This site on small, acid-soluble spore protein I from Bacillaceae posed a mixed chemical problem. Its mostly helical surface combined leucine and methionine, which favor nonpolar partners, with amides, hydroxyls and charges that are costly to bury without hydrogen bonds. The binder was a nanobody (VHH). Nothing was measured: all structures and binding effects were computational predictions.

Target sequence: MNFNLRQAVLNNVTGSSQQQLEQTIVDAIQRNEEKMLPGLGVLFEVFWQHAEEQEKQHMLQTLETGLKQ

Starting nanobody: EVQLVESGGGLVQPGGSLRLSCAASGFTSILGQLGWFRQAPGQEREFVALIDRKDGRTDYSDSARGRFTISRDNAKNTVYLQMNSLKPEDTGVYFCAALSKLLVEFETDVSWWGQGTQVTVSS

The two are predicted to dock like this:
Amino acid sequence: MNFNLRQAVLNNVTGSSQQQLEQTIVDAIQRNEEKMLPGLGVLFEVFWQHAEEQEKQHMLQTLETGLKQ
Amino acid sequence: EVQLVESGGGLVQPGGSLRLSCAASGFTSILGQLGWFRQAPGQEREFVALIDRKDGRTDYSDSARGRFTISRDNAKNTVYLQMNSLKPEDTGVYFCAALSKLLVEFETDVSWWGQGTQVTVSS
């Protein structure tokens, strides 16, 4: 398939249930391999594009807290 | 956890046929593509065939095209490799391979490997 990475990942995950998405995300994080990061980024992009402002603000707050040392 | 189990290997005469199976178990919903690699003694693993679990698209190495057919049974989480017109150079261990839905390059980014099944083509 001659897609860019964003479109290829989107094609793969379209139609996934919440449970399937959770399993996919947890697997990617637990593998702890850098090659998984662009795909996680595609999922994050979908979240950002569809989330309401309150959801974005909660996520940003969690990120800010997690990034403090 | 994902596990891949191959079966169907064996000894066959040149010109013969074998059908390999790979059963996937565990969190199989995270898998995007499944397929096969093989490894001859003293050589690196080489790509043989892949199939996309969602749309059924397939691809083959040059050595496999025309002789091997990959197929799937998503209900059983199983892929098959029908190998026809086998040659001595097809001898090797055949590994089932799987790729996460978050990855796209089957030939370089395999996420899971099976244990392998031996195929021997000799008189």
């Amino acid at each position: 398939m001659n897609f860019n990475l964003r479109q290829a990942v989107l094609n793969n995950v379209t139609g996934s249930s919440q449970q399937q998405l959770e399993q996919t995300i947890v697997d990617a994080i637990q593998r702890n391999e850098e090659k998984m990061l662009p795909g996680l980024g595609v999922l994050f992009e979908v979240f950002w594009q569809h989330a309401e402002e309150q959801e974005k603000q909660h996520m940003l707050q969690t990120l800010e807290t997690g990034l403090k040392q | 956890e994902v596990q891949l189990v191959e079966s169907g290997g064996g000894l066959v005469q040149p010109g013969g046929s074998l059908r390999l199976s790979c059963a996937a178990s565990g969190f199989t919903s995270i898998l995007g593509q499944l397929g096969w690699f093989r490894q001859a003694p003293g050589q690196e693993r080489e790509f043989v065939a892949l199939i996309d679990r969602k749309d059924g698209r397939t691809d083959y190495s040059d050595s496999a095209r025309g002789r091997f057919t990959i197929s799937r049974d998503n209900a059983k989480n199983t892929v098959y490799l029908q190998m026809n017109s086998l040659k001595p150079e097809d001898t090797g261990v055949y590994f089932c391979a799987a790729l996460s839905k978050l990855l796209v390059e089957f030939e370089t980014d395999v996420s899971w490997w099976g244990q392998g099944t031996q195929v021997t083509v000799s008189s």

Numbering ran sequentially along each chain, without an antibody scheme. Initially, the binder's CDR1 lay against target Q20, Q23, T24 and D27, CDR2 reached the backbone of N11 and T14, and CDR3 covered the nonpolar patch around M36. Each design was compared with the baseline, the best sequence so far, and replacements were carried forward only where stated.

## Design 1: K101L+L103W

From what the model said, K101L+L103W likely diminished binding greatly. In CDR3, K101 had touched target N12 and hydrogen-bonded to it through its own backbone, while L103 had rested on target K35 and M36. The variant could not be placed reliably, leaving its contacts unknown.

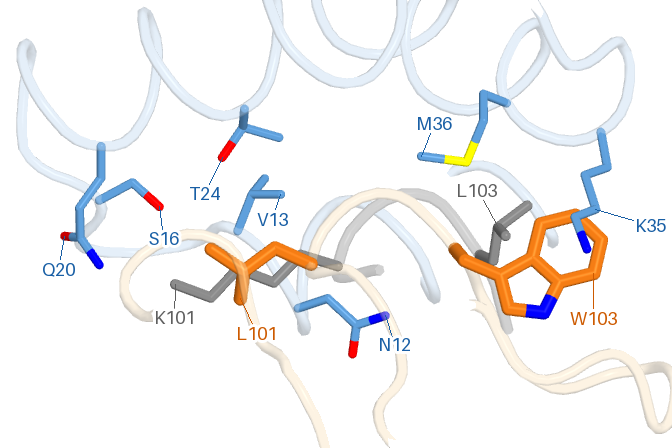
K101L+L103W near target N12, K35 and M36, with old side chains gray, new ones orange and target residues blue. The close-ups each come from a single predicted structure, whose polar contacts are dashed; a bond that most other predictions lack is treated as absent in the text.

## Design 2: L103F

For L103F, the predicted consequence for complex formation was a large loss. Leucine had fitted against target K35 and M36, whereas phenylalanine gave no trustworthy complex. A rigid aromatic ring may have been too bulky here, which could also account for the previous result.

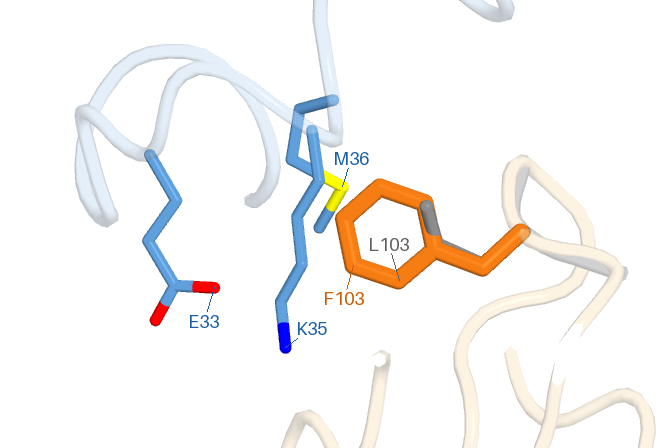
L103F beside target E33, K35 and M36.

## Design 3: K54T+V110Y

In this binder, K54T+V110Y sharply reduced predicted binding. K54 in CDR2 had hydrogen-bonded to the backbone of target N11 and T14, and the backbone of V110 in CDR3 to target K35. Threonine may have lacked lysine's reach, but no dependable structure emerged, and neither replacement was tested alone.

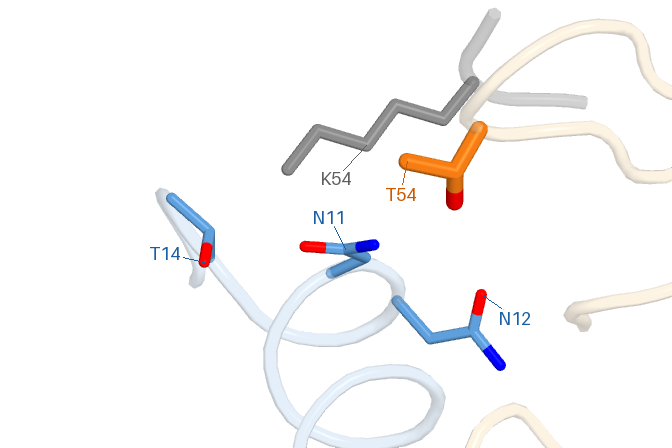
K54T beside target N11, N12 and T14.

## Design 4: S111A

The sequence containing S111A was predicted to bind about as tightly as the baseline. This CDR3 position hydrogen-bonded to target R31 through its backbone, which alanine preserved, so the hydroxyl appeared dispensable. Binder V104 also picked up a contact with target F3.

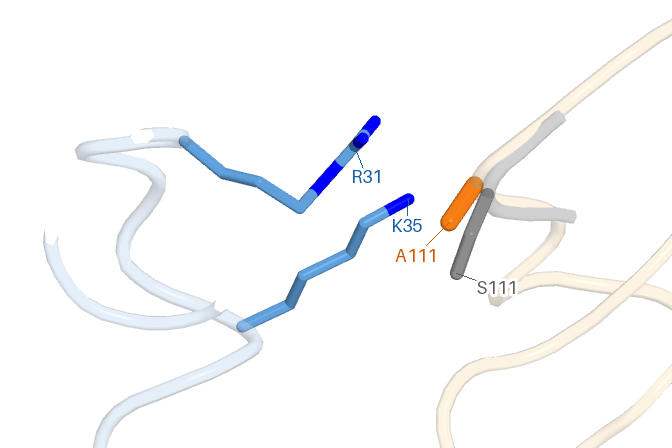
S111A with target R31 and K35.

## Design 5: S100H

According to the model, S100H likely enhanced binding. Serine in CDR3 had only grazed target M36. Histidine nestled against target T24, D27, A28 and M36, hydrogen-bonding to D27 and the backbone of T24. Its polar ring apparently filled an underused space, outweighing the packing lost by binder K101, L102 and W112. This became the baseline.

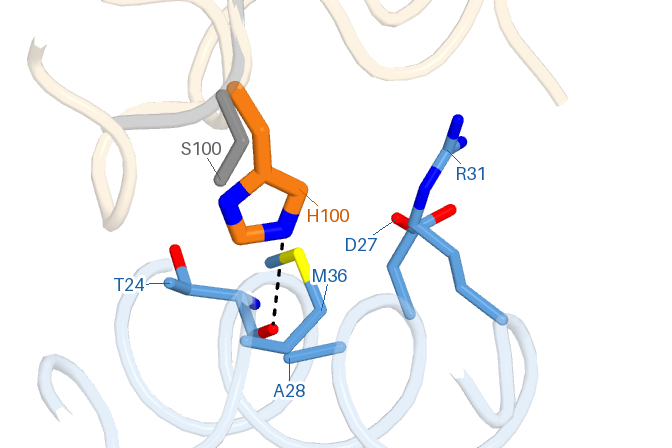
S100H among target T24, D27, A28 and M36.

## Design 6: K101Y

The computed effect of K101Y on complex formation was a loss. Tyrosine kept the backbone bond to target N12, packed against N12, V13 and T24, and hydrogen-bonded to S16 and T24. However, binder S29 lost its bond to target Q23, and binder H100 its contact with target A28. Accommodating the ring may have disturbed the surrounding interface.

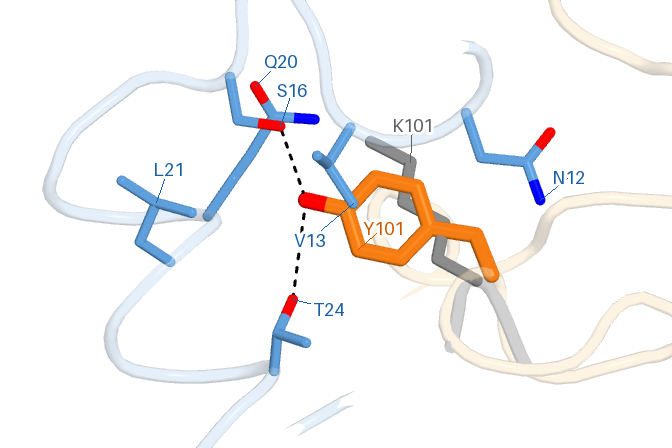
K101Y near target N12, V13, S16 and T24.

## Design 7: D109F

In this nanobody, D109F greatly reduced modelled binding. Both side chains at this CDR3 position lay against target K35, and binder K101 gained a contact with target V13. Removing a negative charge beside lysine or exposing a greasy ring can be costly, but the contacts did not explain the drop.

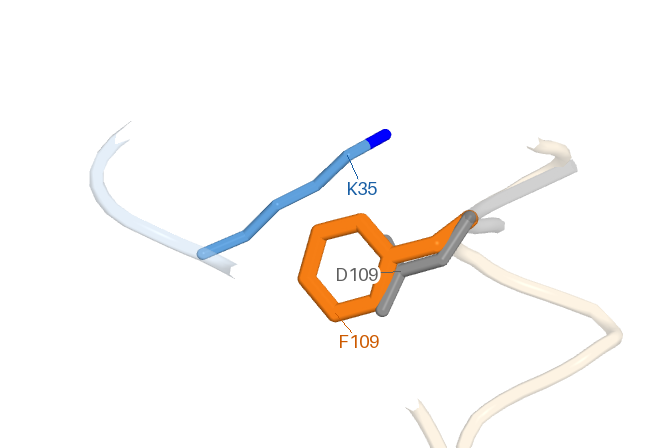
D109F beside target K35.

## Design 8: S29D

With S29D, the nanobody was expected to bind with essentially unchanged tightness. This CDR1 position stayed against target Q20 but lost its hydrogen bond to Q23, suggesting that the bond contributed little.

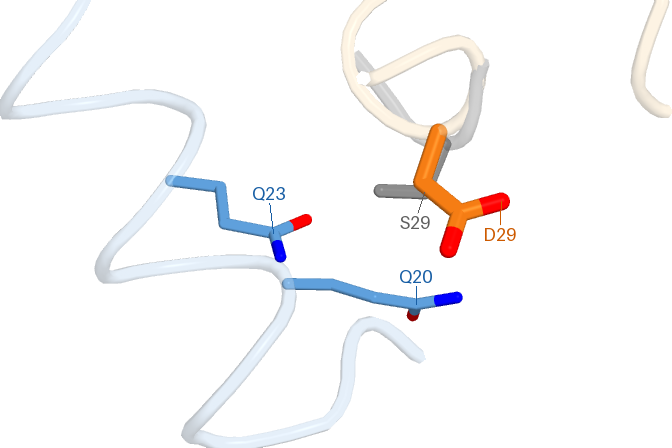
S29D with target Q20 and Q23.

## Design 9: H100S+S111L

The model indicated that H100S+S111L likely weakened binding severely. Returning to serine removed histidine's hydrogen bonds and left only glancing contact with target T24 and M36. Leucine kept the backbone bond to target R31 and added packing on R31 and M36, while binder K101, L102 and W112 regained contacts. Given design 5, losing histidine probably contributed, though leucine's share was unknown.

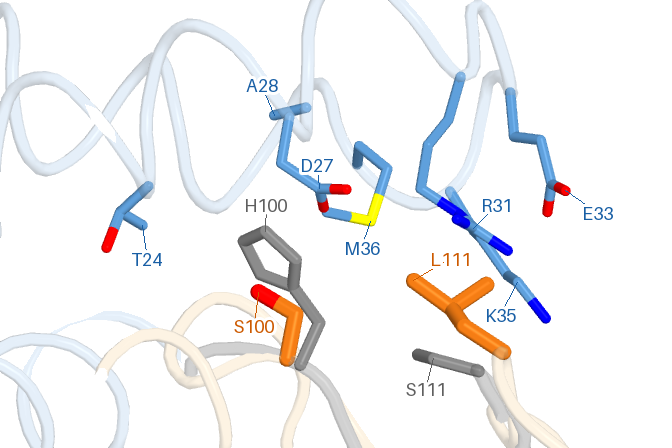
H100S+S111L near target T24, D27, R31 and M36.

## Design 10: G32A

For G32A, the predicted consequence was a gain in complex formation. Glycine in CDR1 had made no lasting contact, whereas alanine's methyl group met target N12. Binder K101 and W112 also gained packing on target N12 and R31, respectively. Alanine may have filled a small gap or steadied the loop. It joined S100H in the baseline.

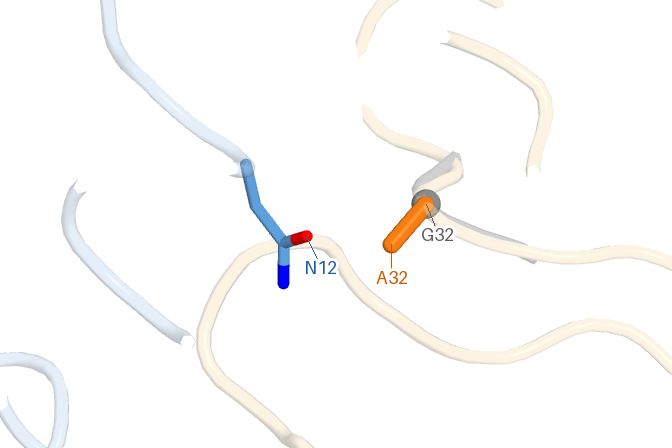
G32A beside target N12.

## Design 11: K54V+L103N

In this binder, K54V+L103N reduced predicted binding. Valine lost lysine's hydrogen bonds to target N11 and T14. Asparagine kept contact with target N12 and M36 but traded packing on K35 for a bond to its backbone. Elsewhere, the CDR3 backbone gained bonds to target K35 and lost one to R31, and binder H100 lost packing on target D27. Either replacement could have been responsible.

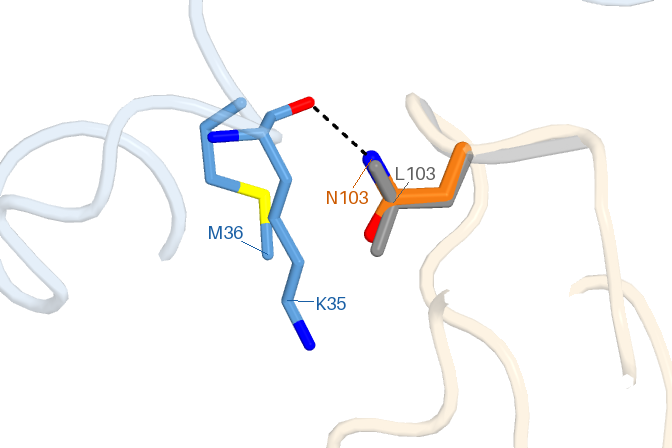
L103N with target K35 and M36.

## Design 12: I30T+A32F

The sequence containing I30T+A32F was computed to bind far more loosely. In CDR1, isoleucine had spanned target Q23, T24 and D27, while threonine reached only Q23. Phenylalanine still touched target N12, but binder K101 lost its packing there. Reduced coverage and crowding were both plausible causes.

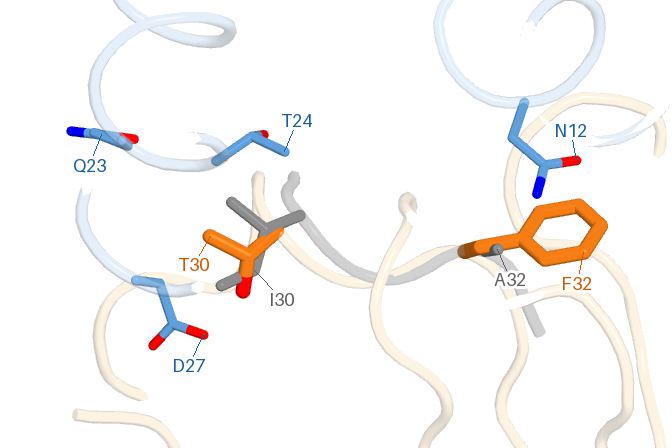
I30T+A32F near target N12, Q23, T24 and D27.

## Design 13: F27S

From what the model said, F27S likely had no appreciable effect on binding. The CDR1 phenylalanine had only brushed target Q23, and serine made no persistent contact, so the ring seemed peripheral.

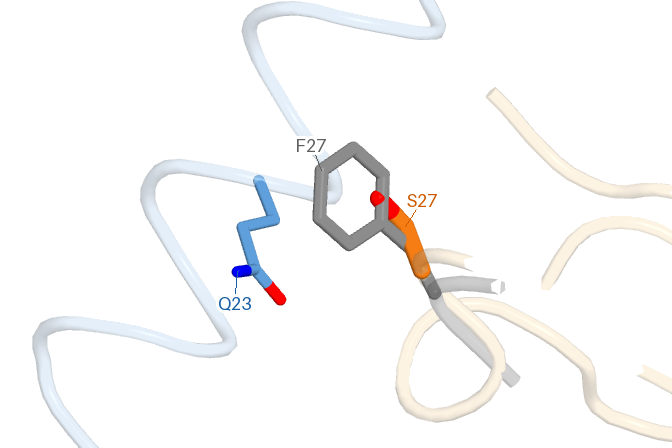
F27S beside target Q23.

## Design 14: V104Y+D109K

The modelled result of V104Y+D109K was a loss in complex formation. In CDR3, tyrosine exchanged valine's contact with target A8 for F3 and L5. Lysine, like aspartate, scarcely met target K35, but brought a like charge near it. Binder H100 and W112 lost packing on target D27 and R31, respectively. Either bulk or repulsion might have shifted the loop.

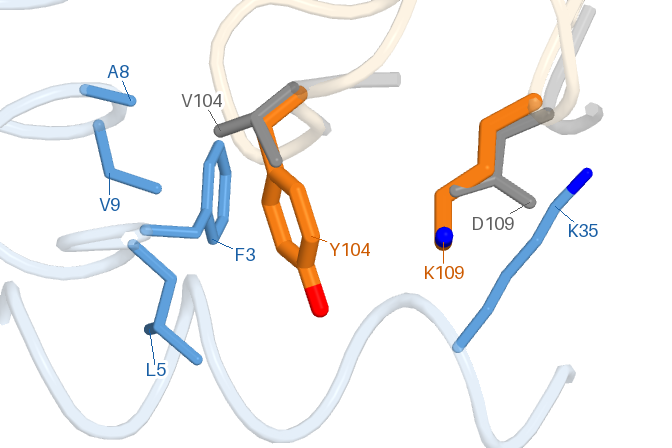
V104Y+D109K with target F3, L5, A8 and K35.

## Design 15: K101V+E105D

In this nanobody, K101V+E105D left predicted binding about the same. Valine preserved the backbone bond and packing at target N12 and added V13 and T24. Aspartate in CDR3 just grazed target M1, where glutamate had had no stable partner. The charge at binder position 101 therefore seemed nonessential, at least in this pairing.

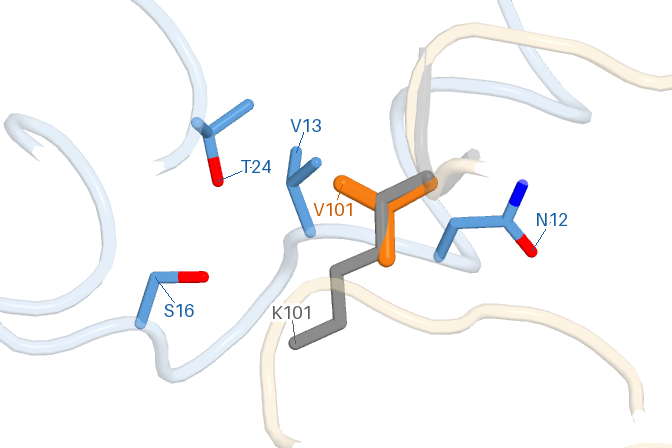
K101V near target N12, V13, S16 and T24.

## Design 16: S29Q+E107R

The sequence containing S29Q+E107R was predicted to bind more tightly. Glutamine stayed against target Q20 without serine's hydrogen bond to Q23, and neither residue at CDR3 position 107 engaged the target steadily. The contacts did not explain the gain, and neither replacement could be credited alone. Both entered the baseline.

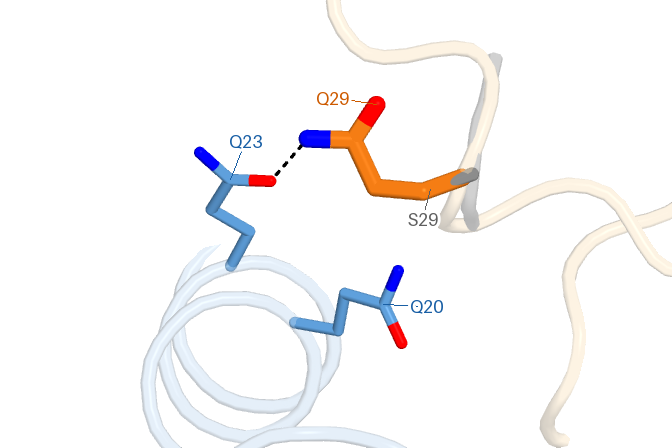
S29Q with target Q20 and Q23.

## Design 17: D109Q

According to the model, D109Q likely made little difference to binding. Contact with target K35 became marginal, while binder Q29 gained a hydrogen bond to target Q20. Tolerance of a neutral amide suggested that D109F had suffered more from its ring than from the missing charge.

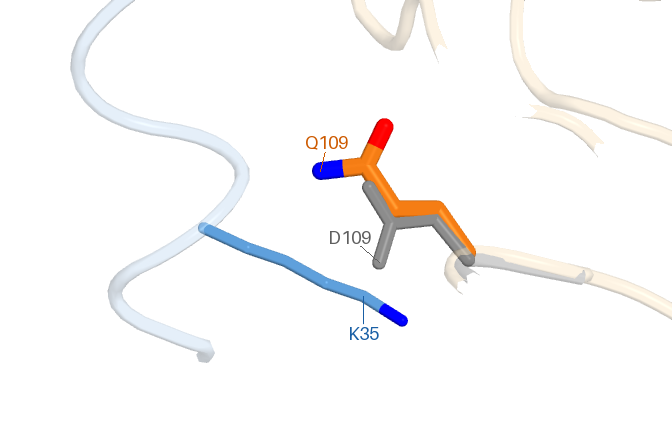
D109Q beside target K35.

## Design 18: F27L+I30Q

For F27L+I30Q, the computed consequence was a large loss in complex formation. Leucine only skimmed target Q23, where phenylalanine had packed, and glutamine kept target D27 but gave up Q23 and T24. Binder H100 and W112 lost packing on target D27, although binder Q29 gained a bond to target Q20. Since F27S had been tolerated, losing isoleucine was the likelier cause.

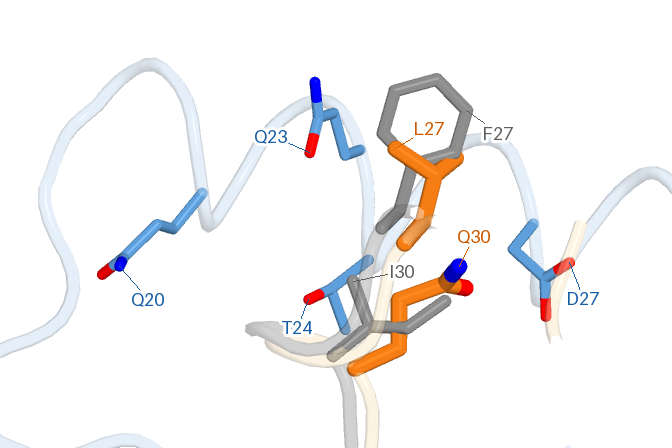
F27L+I30Q near target Q20, Q23, T24 and D27.

## Design 19: A32Y+D109Q

In this binder, A32Y+D109Q strongly reduced predicted binding. Glutamine again loosened contact with target K35, but had been harmless alone, which implicated tyrosine. Like phenylalanine earlier, it touched target N12 while binder K101 lost its packing there, suggesting room for a methyl group but not a ring.

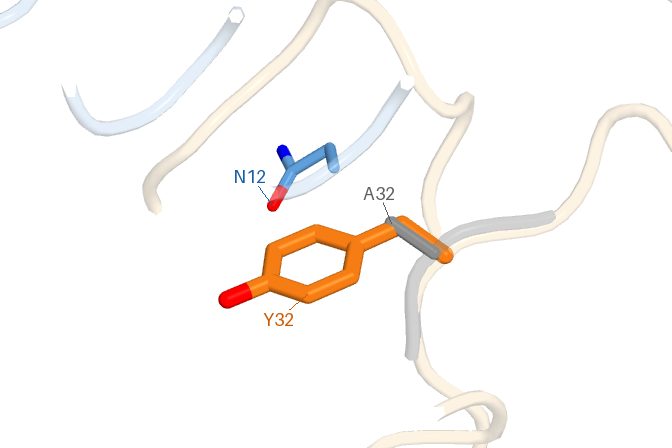
A32Y beside target N12.

## What this target wanted

The best sequence was design 16, carrying S29Q+G32A+S100H+E107R. It had a confidently modelled interface and was predicted to bind far better than the start.

Final nanobody: EVQLVESGGGLVQPGGSLRLSCAASGFTQILAQLGWFRQAPGQEREFVALIDRKDGRTDYSDSARGRFTISRDNAKNTVYLQMNSLKPEDTGVYFCAALHKLLVEFRTDVSWWGQGTQVTVSS

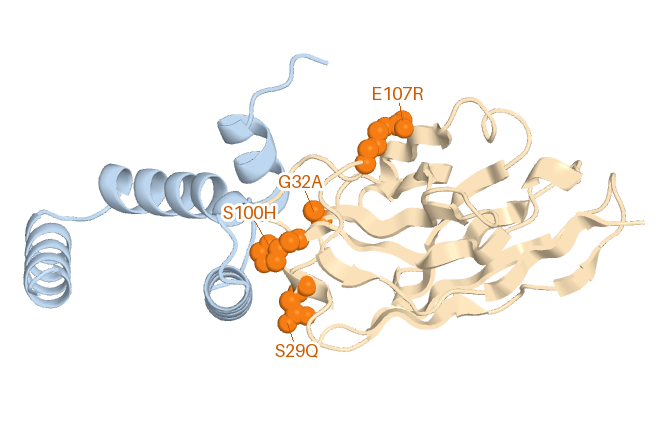
The whole final complex, with the target pale blue, the binder pale orange and side chains that differ from the start as orange spheres.

The predictions favored a CDR3 that matched the site's mixed chemistry. Binder H100 supplied a hydrogen-bonding ring at target T24 and D27. Aliphatic side chains did much of the rest: L102, which was never varied, against target T24, G39, L40 and L43, L103 against target K35 and M36, and V104 against target A8. Binder W112, also unvaried, covered target D27 and R31, while positions 101 and 111 bonded through their backbones and accepted smaller residues.

Outside CDR3, the models preferred a small alanine at binder position 32. They also appeared to favor I30 along the target helix and K54 reaching the target backbone, though that evidence came from paired replacements. Q29 and R107 helped as a pair for unclear reasons, and position 109 suited aspartate or glutamine.

The predictions argued mainly against aromatic bulk at binder positions 32, 101, 103 and 109. Extra contacts alone did not ensure better predicted binding, which seemed to depend on each side chain fitting the available space.